# Designing an antibody against a HicB family antitoxin

The target is a type II toxin-antitoxin system HicB family antitoxin from Longimicrobium sp.: MIYRDYTASYEFDADDGVLHGRVEGIRDIVTFEAERVEDLEREFQISVDVYLEHCARKGREPNRPGEQRKRAAS

The starting antibody Fv is: VH: EVQLVESGGVLVKPGGSLKLSCAASGFNFDYYGMSWVRQTPEKRLEWVATIRRNGENTYYTDDVKGRFTVSRDNARNNLFLQMSHLRSEDTGIYYCSRHYHGGVFAFWGRGTTLTVSS VL: DIQMTQSPTSLSVSVGETVTITCRISENVNNRLAWYQQKEGKSPQLLVYAASVLGDGVPSRFSGSGSGTQYSLKINSLQSEDFGNYYCQHYKYKSSTFGGGTKVEIK

A model of the two together, with the target as the first chain:
């Protein structure tokens, strides 16, 4: 799945009986959940939109896929 | 600005019914799951109910199943908690909370106080 | 049913001290664990989520750690505004439970 340059993976959570998704390649935690496989793409897209709106409201630069902060750049 | 404002808390006798409301503004309400959390007079926090953003998936703590119903009106940006068969143990401050990623309770309203007493 | 055991129940400390609060959980919550601060007369506020991620605007003297069934909140060099109640919480998809709370007060 690709949306606004973000990608995601998902796995089945047997404890809750739900699919847990996460946006990959970023340090910030961006997750989504779906009870059915057919809902995963929609939930992913909303999770990205929520993340970007949150960053914009806080004046914070969102993490982008493939962007790596240098360890010594602090 | 994100705002969550709870209302409807009053004094009610045991066995009574009451509907709490939470008015939301400053964000796309239908993008977020929501929860009700109560705080007892002893200052304990207790999760009460969760509703997912589409209103189809609801979850309750065991203590309130069959007595409480959480619902939402996405067109009007409102979250509700319908309560029935109230007990003295239901006394507390009721908060609504907007989720962030993973379902964490990231934003909280100011609360509304329910007292269930003879 | 997930049981949450938070310790200590209370602390009496001075400004500048380091505080650790522990949350033990009856099962693995896969780092879906949060910490909240509640000051007198206010609503709870998120400090940490996903076990170790600071919420927006939370001072770096706060840190979360742990995994599996045991998690900790640490406050380095406690400040006067840090007195209040602290709660851990799991937030699994179908349920949530809070710890019993820890009151942090001035010695």
């Amino acid at each position: 799945m690709i949306y606004r340059d973000y990608t995601a993976s998902y796995e089945f959570d047997a404890d809750d009986g739900v699919l847990h998704g996460r946006v990959e390649g970023i340090r910030d935690i961006v997750t989504f959940e779906a009870e059915r496989v057919e809902d995963l793409e929609r939930e992913f897209q909303i999770s990205v939109d929520v993340y970007l709106e949150h960053c914009a409201r806080k004046g914070r630069e969102p993490n982008r896929p493939g962007e790596q902060r240098k360890r010594a750049a602090s | 600005e994100v705002q969550l404002v709870e209302s409807g808390g009053v004094l009610v006798k045991p066995g009574g019914s009451l509907k709490l409301s939470c008015a939301a503004s400053g964000f796309n309400f239908d993008y977020y799951g929501m929860s009700w959390v109560r705080q007892t007079p002893e200052k304990r926090l207790e999760w009460v109910a969760t509703i997912r953003r589409n209103g189809e998936n609801t979850y309750y703590t065991d203590d309130v199943k069959g007595r409480f119903t959480v619902s939402r009106d996405n067109a009007r940006n409102n979250l509700f908690l319908q309560m029935s068969h109230l007990r003295s143990e239901d006394t507390g401050i009721y908060y609504c909370s907007r989720h962030y990623h993973g379902g964490v309770f990231a934003f909280w309203g100011r609360g509304t106080t329910l007292t269930v007493s003879s | 049913d997930i049981q949450m055991t938070q310790s200590p129940t209370s602390l009496s400390v001075s400004v500048g001290e380091t505080v650790t609060i522990t949350c033990r959980i009856s099962e693995n919550v896969n780092n879906r664990l949060a910490w909240y601060q509640q000051k007198e007369g206010k609503s709870p506020q998120l400090l940490v989520y996903a076990a170790s991620v600071l919420g927006d605007g939370v001072p770096s003297r706060f840190s979360g750690s742990g995994s599996g069934t045991q998690y900790s909140l640490k406050i380095n060099s406690l400040q006067s505004e840090d007195f209040g109640n602290y709660y851990c919480q799991h937030y699994k998809y179908k349920s949530s439970t809070f710890g019993g709370g820890t009151k942090v007060e001035i010695k």

The site combines a target helix carrying I46, V50 and H54, a strand around T31, and the acidic residues D13, D15, D16, E33 and E35. Antibody residues are marked VH or VL, and unmarked residues belong to the target. Numbering is sequential along each chain.

All structures and binding effects here are computed, not measured. Each variant is built on the best design so far, the incumbent, and compared with it.

## 1. VH 53, VL 32 and VL 92

VH R53 pairs with E43 and touches I46, VL R32 hydrogen-bonds to H20, and VL K92 grazes D15 and D16. What follows from VH R53->F, VL R32->S and VL K92->F?

Prediction: The variant is predicted to bind far worse. No reliable complex emerges, so contacts cannot explain why.

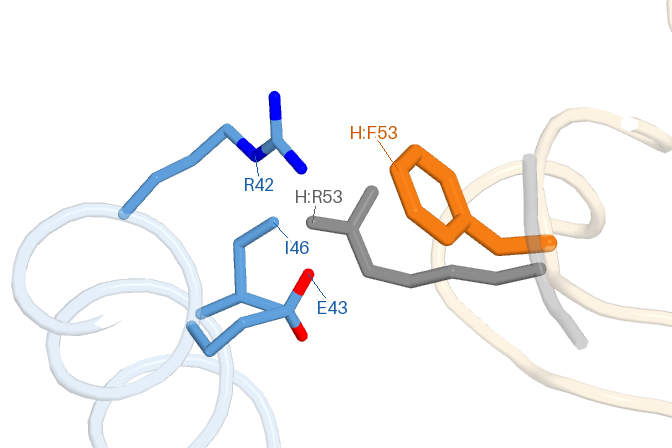
VH R53->F is overlaid on the earlier pose near R42, E43 and I46, with the old side chain gray, the new orange and the target blue. Dashes in these pictures mark polar contacts in a single prediction; the description keeps to bonds found in a majority of the models.

## 2. VH 53 and VH 101

VH H101 lies against V30, S47 and V50 and hydrogen-bonds to the T31 backbone. What if VH H101->R accompanies VH R53->Q, which replaces E43's partner?

Prediction: Predicted affinity falls sharply. The binding geometry is again too uncertain to interpret.

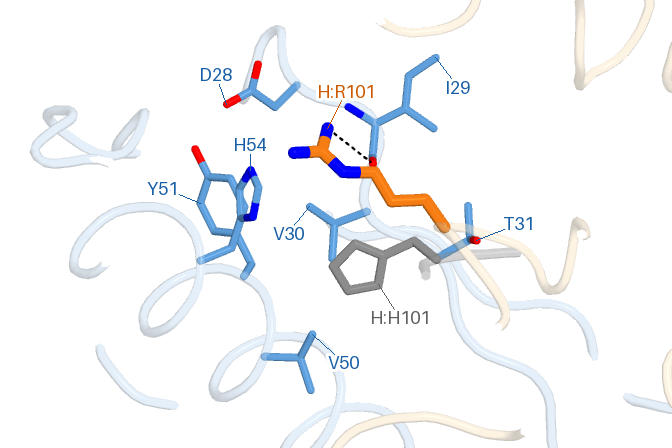
VH H101->R is shown near V30, T31, V50 and Y51.

## 3. VL 32, VL 49 and VL 93

VL Y93 rests on D16, V18 and E33 and hydrogen-bonds to E35. VL R32 contacts H20, and VL Y49 grazes I29. How do VL R32->K, VL Y49->M and VL Y93->F fare?

Prediction: The calculation disfavors them. VL K32 pairs with D13, but VL F93 lacks the hydroxyl for E35, and VH G102 loses its backbone bond to T31. The losses may outweigh the gain.

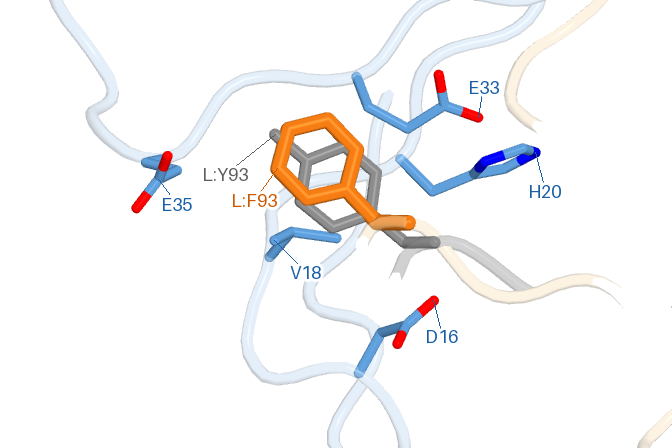
VL Y93->F is shown near D16, V18, E33 and E35.

## 4. VH 101 and VL 30

VH H101 sits between strand and helix, while VL N30 has no stable contact. What do VH H101->F and VL N30->R do?

Prediction: Predicted affinity rises, making this the incumbent. VH F101 gives up the T31 bond but keeps the packing and adds Y51. VL R30 forms salt bridges with D13 and D15. Better nonpolar packing, charge pairing or both could be responsible.

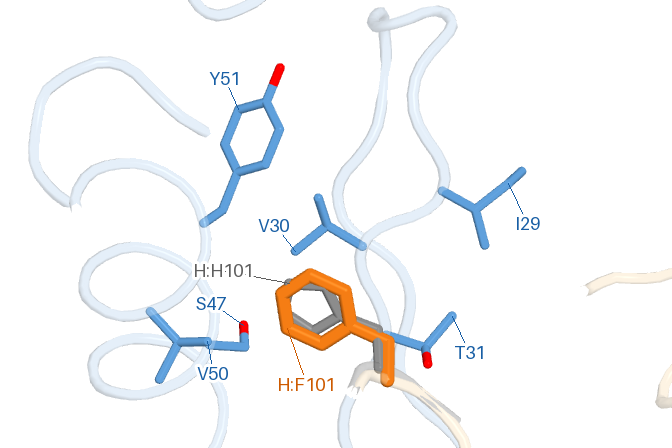
VH H101->F is shown among V30, S47, V50 and Y51.

## 5. VH 53, VL 53 and VL 93

VH R53 pairs with E43, VL V53 brushes I29, and VL Y93 bonds to D16 through its backbone. What comes of VH R53->Q, VL V53->G and VL Y93->W?

Prediction: The predicted effect is negative. VL W93 bonds to E35 but leaves D16, and neutral VH Q53 hardly reaches E43. Either loss may contribute.

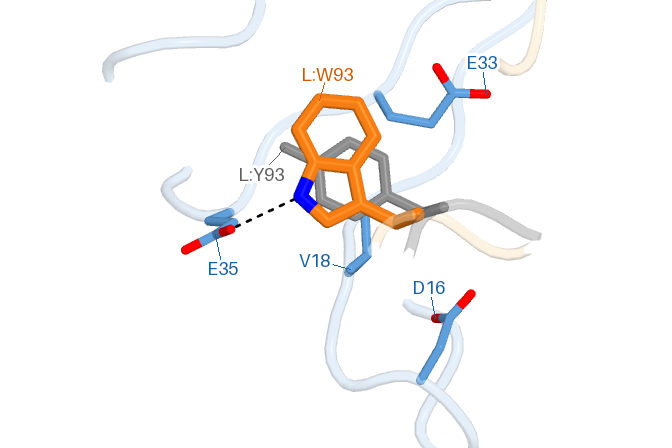
VL Y93->W is shown with D16, V18, E33 and E35.

## 6. VL 32 and VL 93

VL R32 now pairs with D13 and D16, and VL Y93 lies against E33 and E35. What about VL R32->Y with VL Y93->R?

Prediction: Predicted affinity is about unchanged, and the incumbent stays. VL Y32 bonds to H20, while VL R93 pairs with E33 and E35. The new salt bridges may offset those lost.

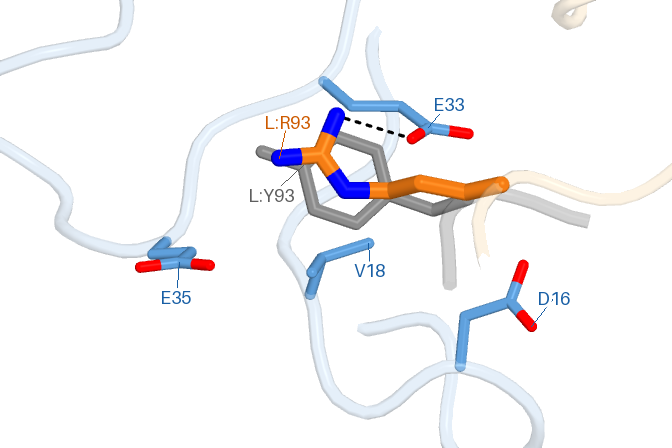
VL Y93->R is shown with D16, V18, E33 and E35.

## 7. VH 57, VH 101 and VH 102

VH N57 bonds to E35, VH F101 reaches V50 and Y51, and the VH G102 backbone bonds to T31. How do VH N57->T, VH F101->H and VH G102->S compare?

Prediction: This variant is predicted to bind worse. VH S102 bonds to T31 and E33, but that apparently cannot compensate for VH H101 missing V50 and Y51 and VH T57 only grazing E35.

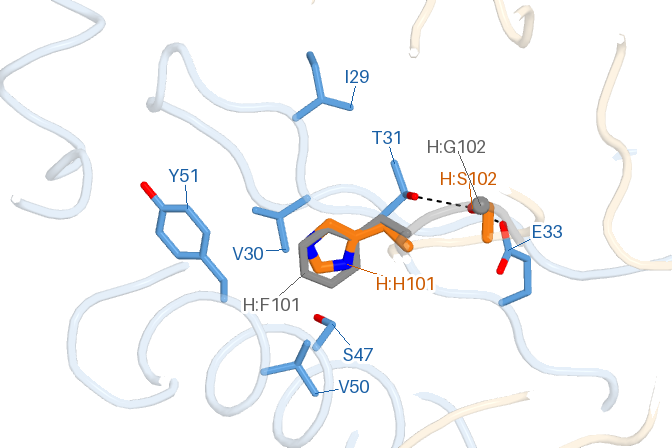
VH F101->H and VH G102->S are shown near T31, E33, V50 and Y51.

## 8. VH 100 and VL 49

VH Y100 leans on V50 and H54, and VL Y49 brushes I29. What happens with VH Y100->G and VL Y49->G?

Prediction: Predicted affinity falls. Neither glycine holds a contact, and VL D56 trades its H54 and R60 bonds for a K58 salt bridge. Uncovering the helix is a plausible cost.

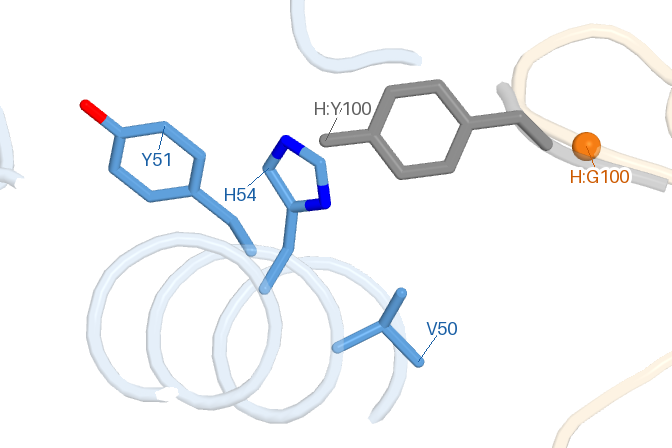
VH Y100->G is shown beside V50, Y51 and H54.

## 9. VH 32 and VH 59

VH Y32 touches V50, and VH Y59 hydrogen-bonds to E35. Where do VH Y32->I and VH Y59->K lead?

Prediction: The calculation strongly disfavors them. Neither replacement keeps a stable contact, despite lysine's charge complementing E35. The tyrosines' shape and reach may matter.

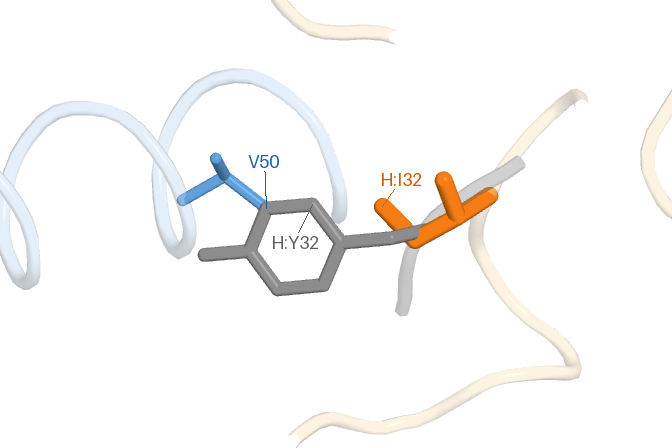
VH Y32->I is shown beside V50.

## 10. VH 32 and VH 100

Both tyrosines contact V50. What is the effect of VH Y32->S with VH Y100->V?

Prediction: Predicted affinity falls steeply. VH S32 disengages, VH V100 only skims the helix, and VH F101 loses its packing against V30, S47 and V50. The neighboring rings may help seat it.

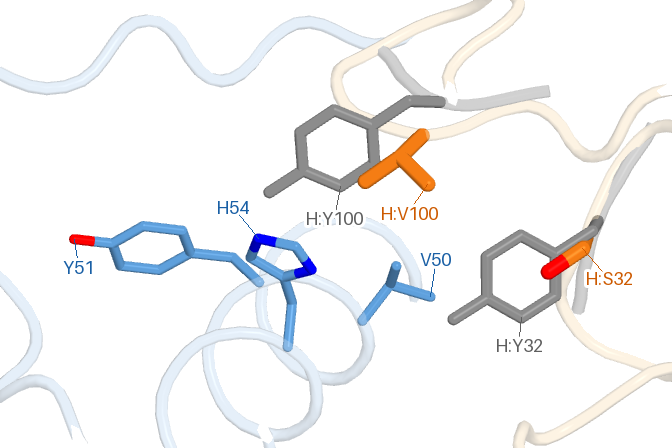
VH Y100->V and VH Y32->S are shown with V50, Y51 and H54.

## 11. VH 31, VH 100 and VL 30

VH Y31 covers I46 and V50, VH Y100 meets V50 and H54, and VL R30 pairs with D13 and D15. How do VH Y31->F, VH Y100->I and VL R30->V fare?

Prediction: The predicted effect is negative. VH F31 preserves its packing, so the likelier causes are VH I100 and VL V30, which both lose contact.

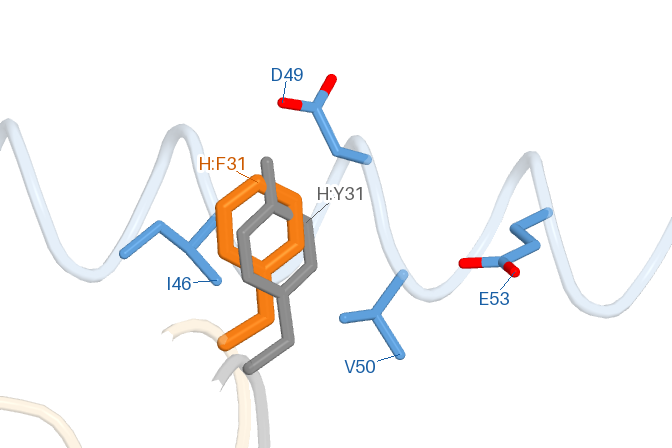
VH Y31->F is shown near I46 and V50.

## 12. VH 101 and VL 56

VH F101 nestles among V30, S47, V50 and Y51. VL D56 bonds to H54, touches K58 and pairs with R60. What do VH F101->I and VL D56->Y bring?

Prediction: The variant is predicted to bind worse. VH I101 retains only V30, suggesting that it fills the space poorly. VL Y56 contacts K58 and R60 but forfeits the salt bridge and the H54 bond.

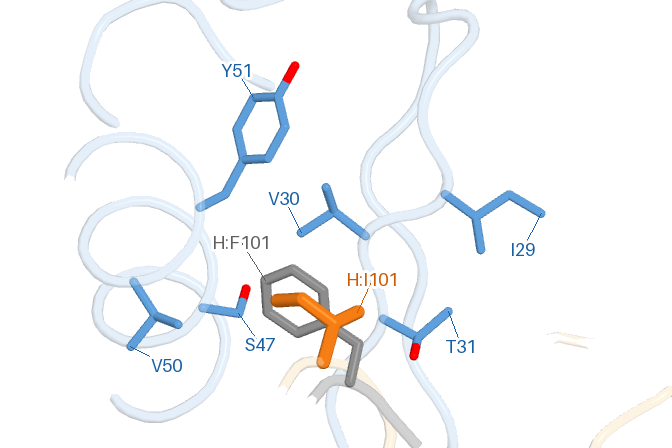
VH F101->I is shown among V30, S47, V50 and Y51.

## 13. VH 100, VH 101 and VL 50

Both VH rings lie against the helix, while VL A50 grazes I29. What follows from VH Y100->M, VH F101->I and VL A50->S?

Prediction: The predicted effect is strongly negative. VL S50 still grazes I29, but VH M100 disengages, VH I101 merely brushes T31, and VH G102 loses its T31 bond. Removing both rings probably unseats this loop.

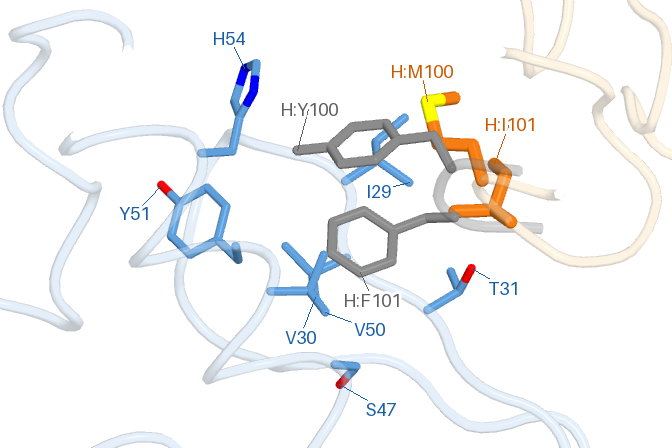
VH F101->I and VH Y100->M are shown near V30, T31, V50 and H54.

## 14. VH 100, VL 92 and VL 94

VH Y100 touches V50 and H54, VL K92 rests on D16, and VL K94 skims D16, G17 and V18. What about VH Y100->F, VL K92->R and VL K94->R?

Prediction: The calculation favors this variant, which becomes the incumbent. VH F100 keeps the H54 contact, VL R92 forms a salt bridge with D16, and VL R94 bonds to the D16 and G17 backbones. Charge is unchanged, so arginine's reach and extra hydrogen-bond donors may explain the gain.

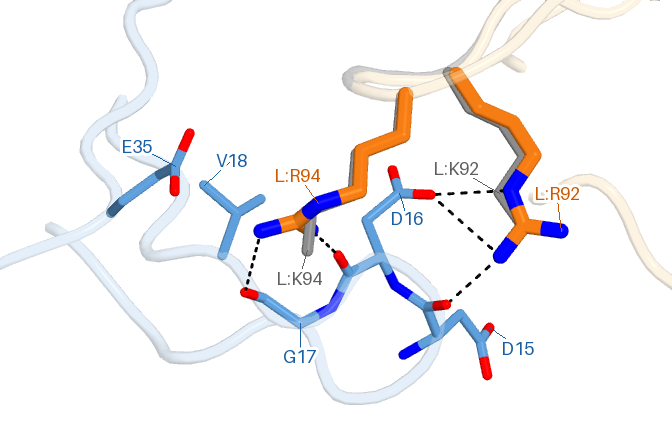
VL K94->R and VL K92->R are shown near D15, D16, G17 and E35.

## 15. VH 27 and VL 93

VH F27 brushes R57, and VL Y93 hydrogen-bonds to D16 and E35. How do VH F27->W and VL Y93->F compare?

Prediction: Predicted affinity falls. VH W27 only grazes E53, while VL F93 keeps its packing but loses both bonds. As in variant 3, a polar partner for E35 seems useful here.

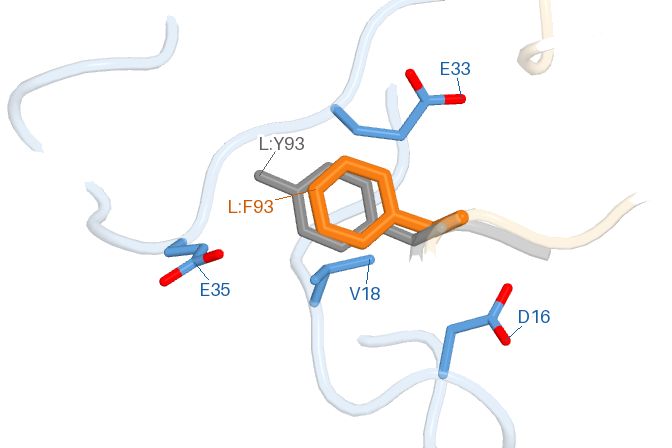
VL Y93->F is shown with D16, V18, E33 and E35.

## 16. VH 30 and VH 31

VH D30 has no lasting contact, and VH Y31 covers I46 and V50. What happens with VH D30->S and VH Y31->H?

Prediction: The variant is predicted to bind better and becomes the incumbent. VH S30 stays free and VH H31 keeps the same packing, so their own contacts do not explain it. The benefit may be indirect, since VH R53 gains bonds to S47 and the E43 backbone.

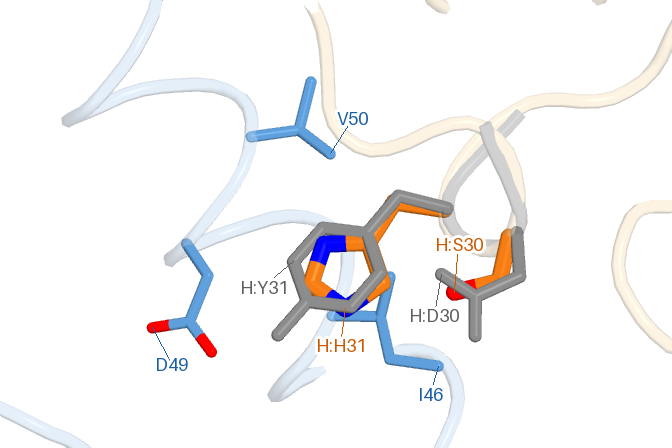
VH Y31->H and VH D30->S are shown near I46, D49 and V50.

## What the target wants

Variant 16 is the best overall and is predicted to bind far better than the start. It carries the mutations of variants 4, 14 and 16: VH: EVQLVESGGVLVKPGGSLKLSCAASGFNFSHYGMSWVRQTPEKRLEWVATIRRNGENTYYTDDVKGRFTVSRDNARNNLFLQMSHLRSEDTGIYYCSRHFFGGVFAFWGRGTTLTVSS VL: DIQMTQSPTSLSVSVGETVTITCRISENVRNRLAWYQQKEGKSPQLLVYAASVLGDGVPSRFSGSGSGTQYSLKINSLQSEDFGNYYCQHYRYRSSTFGGGTKVEIK

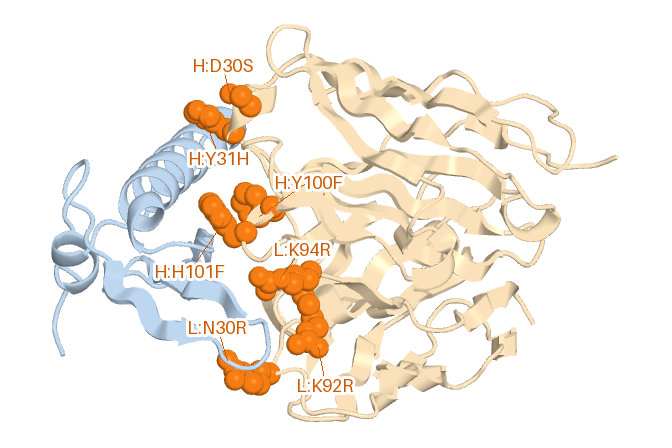
The final complex shows the target in pale blue, the binder in pale orange and the mutated side chains as orange spheres.

Along the helix, the predictions favor rings: VH H31 and VH Y32 over V50, VH F100 against H54, and VH F101 between V30 and Y51. VH R53 adds a salt bridge to E43, and the VH G102 backbone holds T31.

Around D13, D15 and D16, they favor arginines at VL 30, VL 32, VL 92 and VL 94. For E35, they favor hydrogen-bond donors such as VH N57, VH Y59 and VL Y93.

The calculation disfavors variants with nonaromatic residues at VH 32, VH 100 or VH 101, a neutral residue at VH 53, or phenylalanine at VL 93. Every variant combines mutations, so these single-position preferences remain inferences.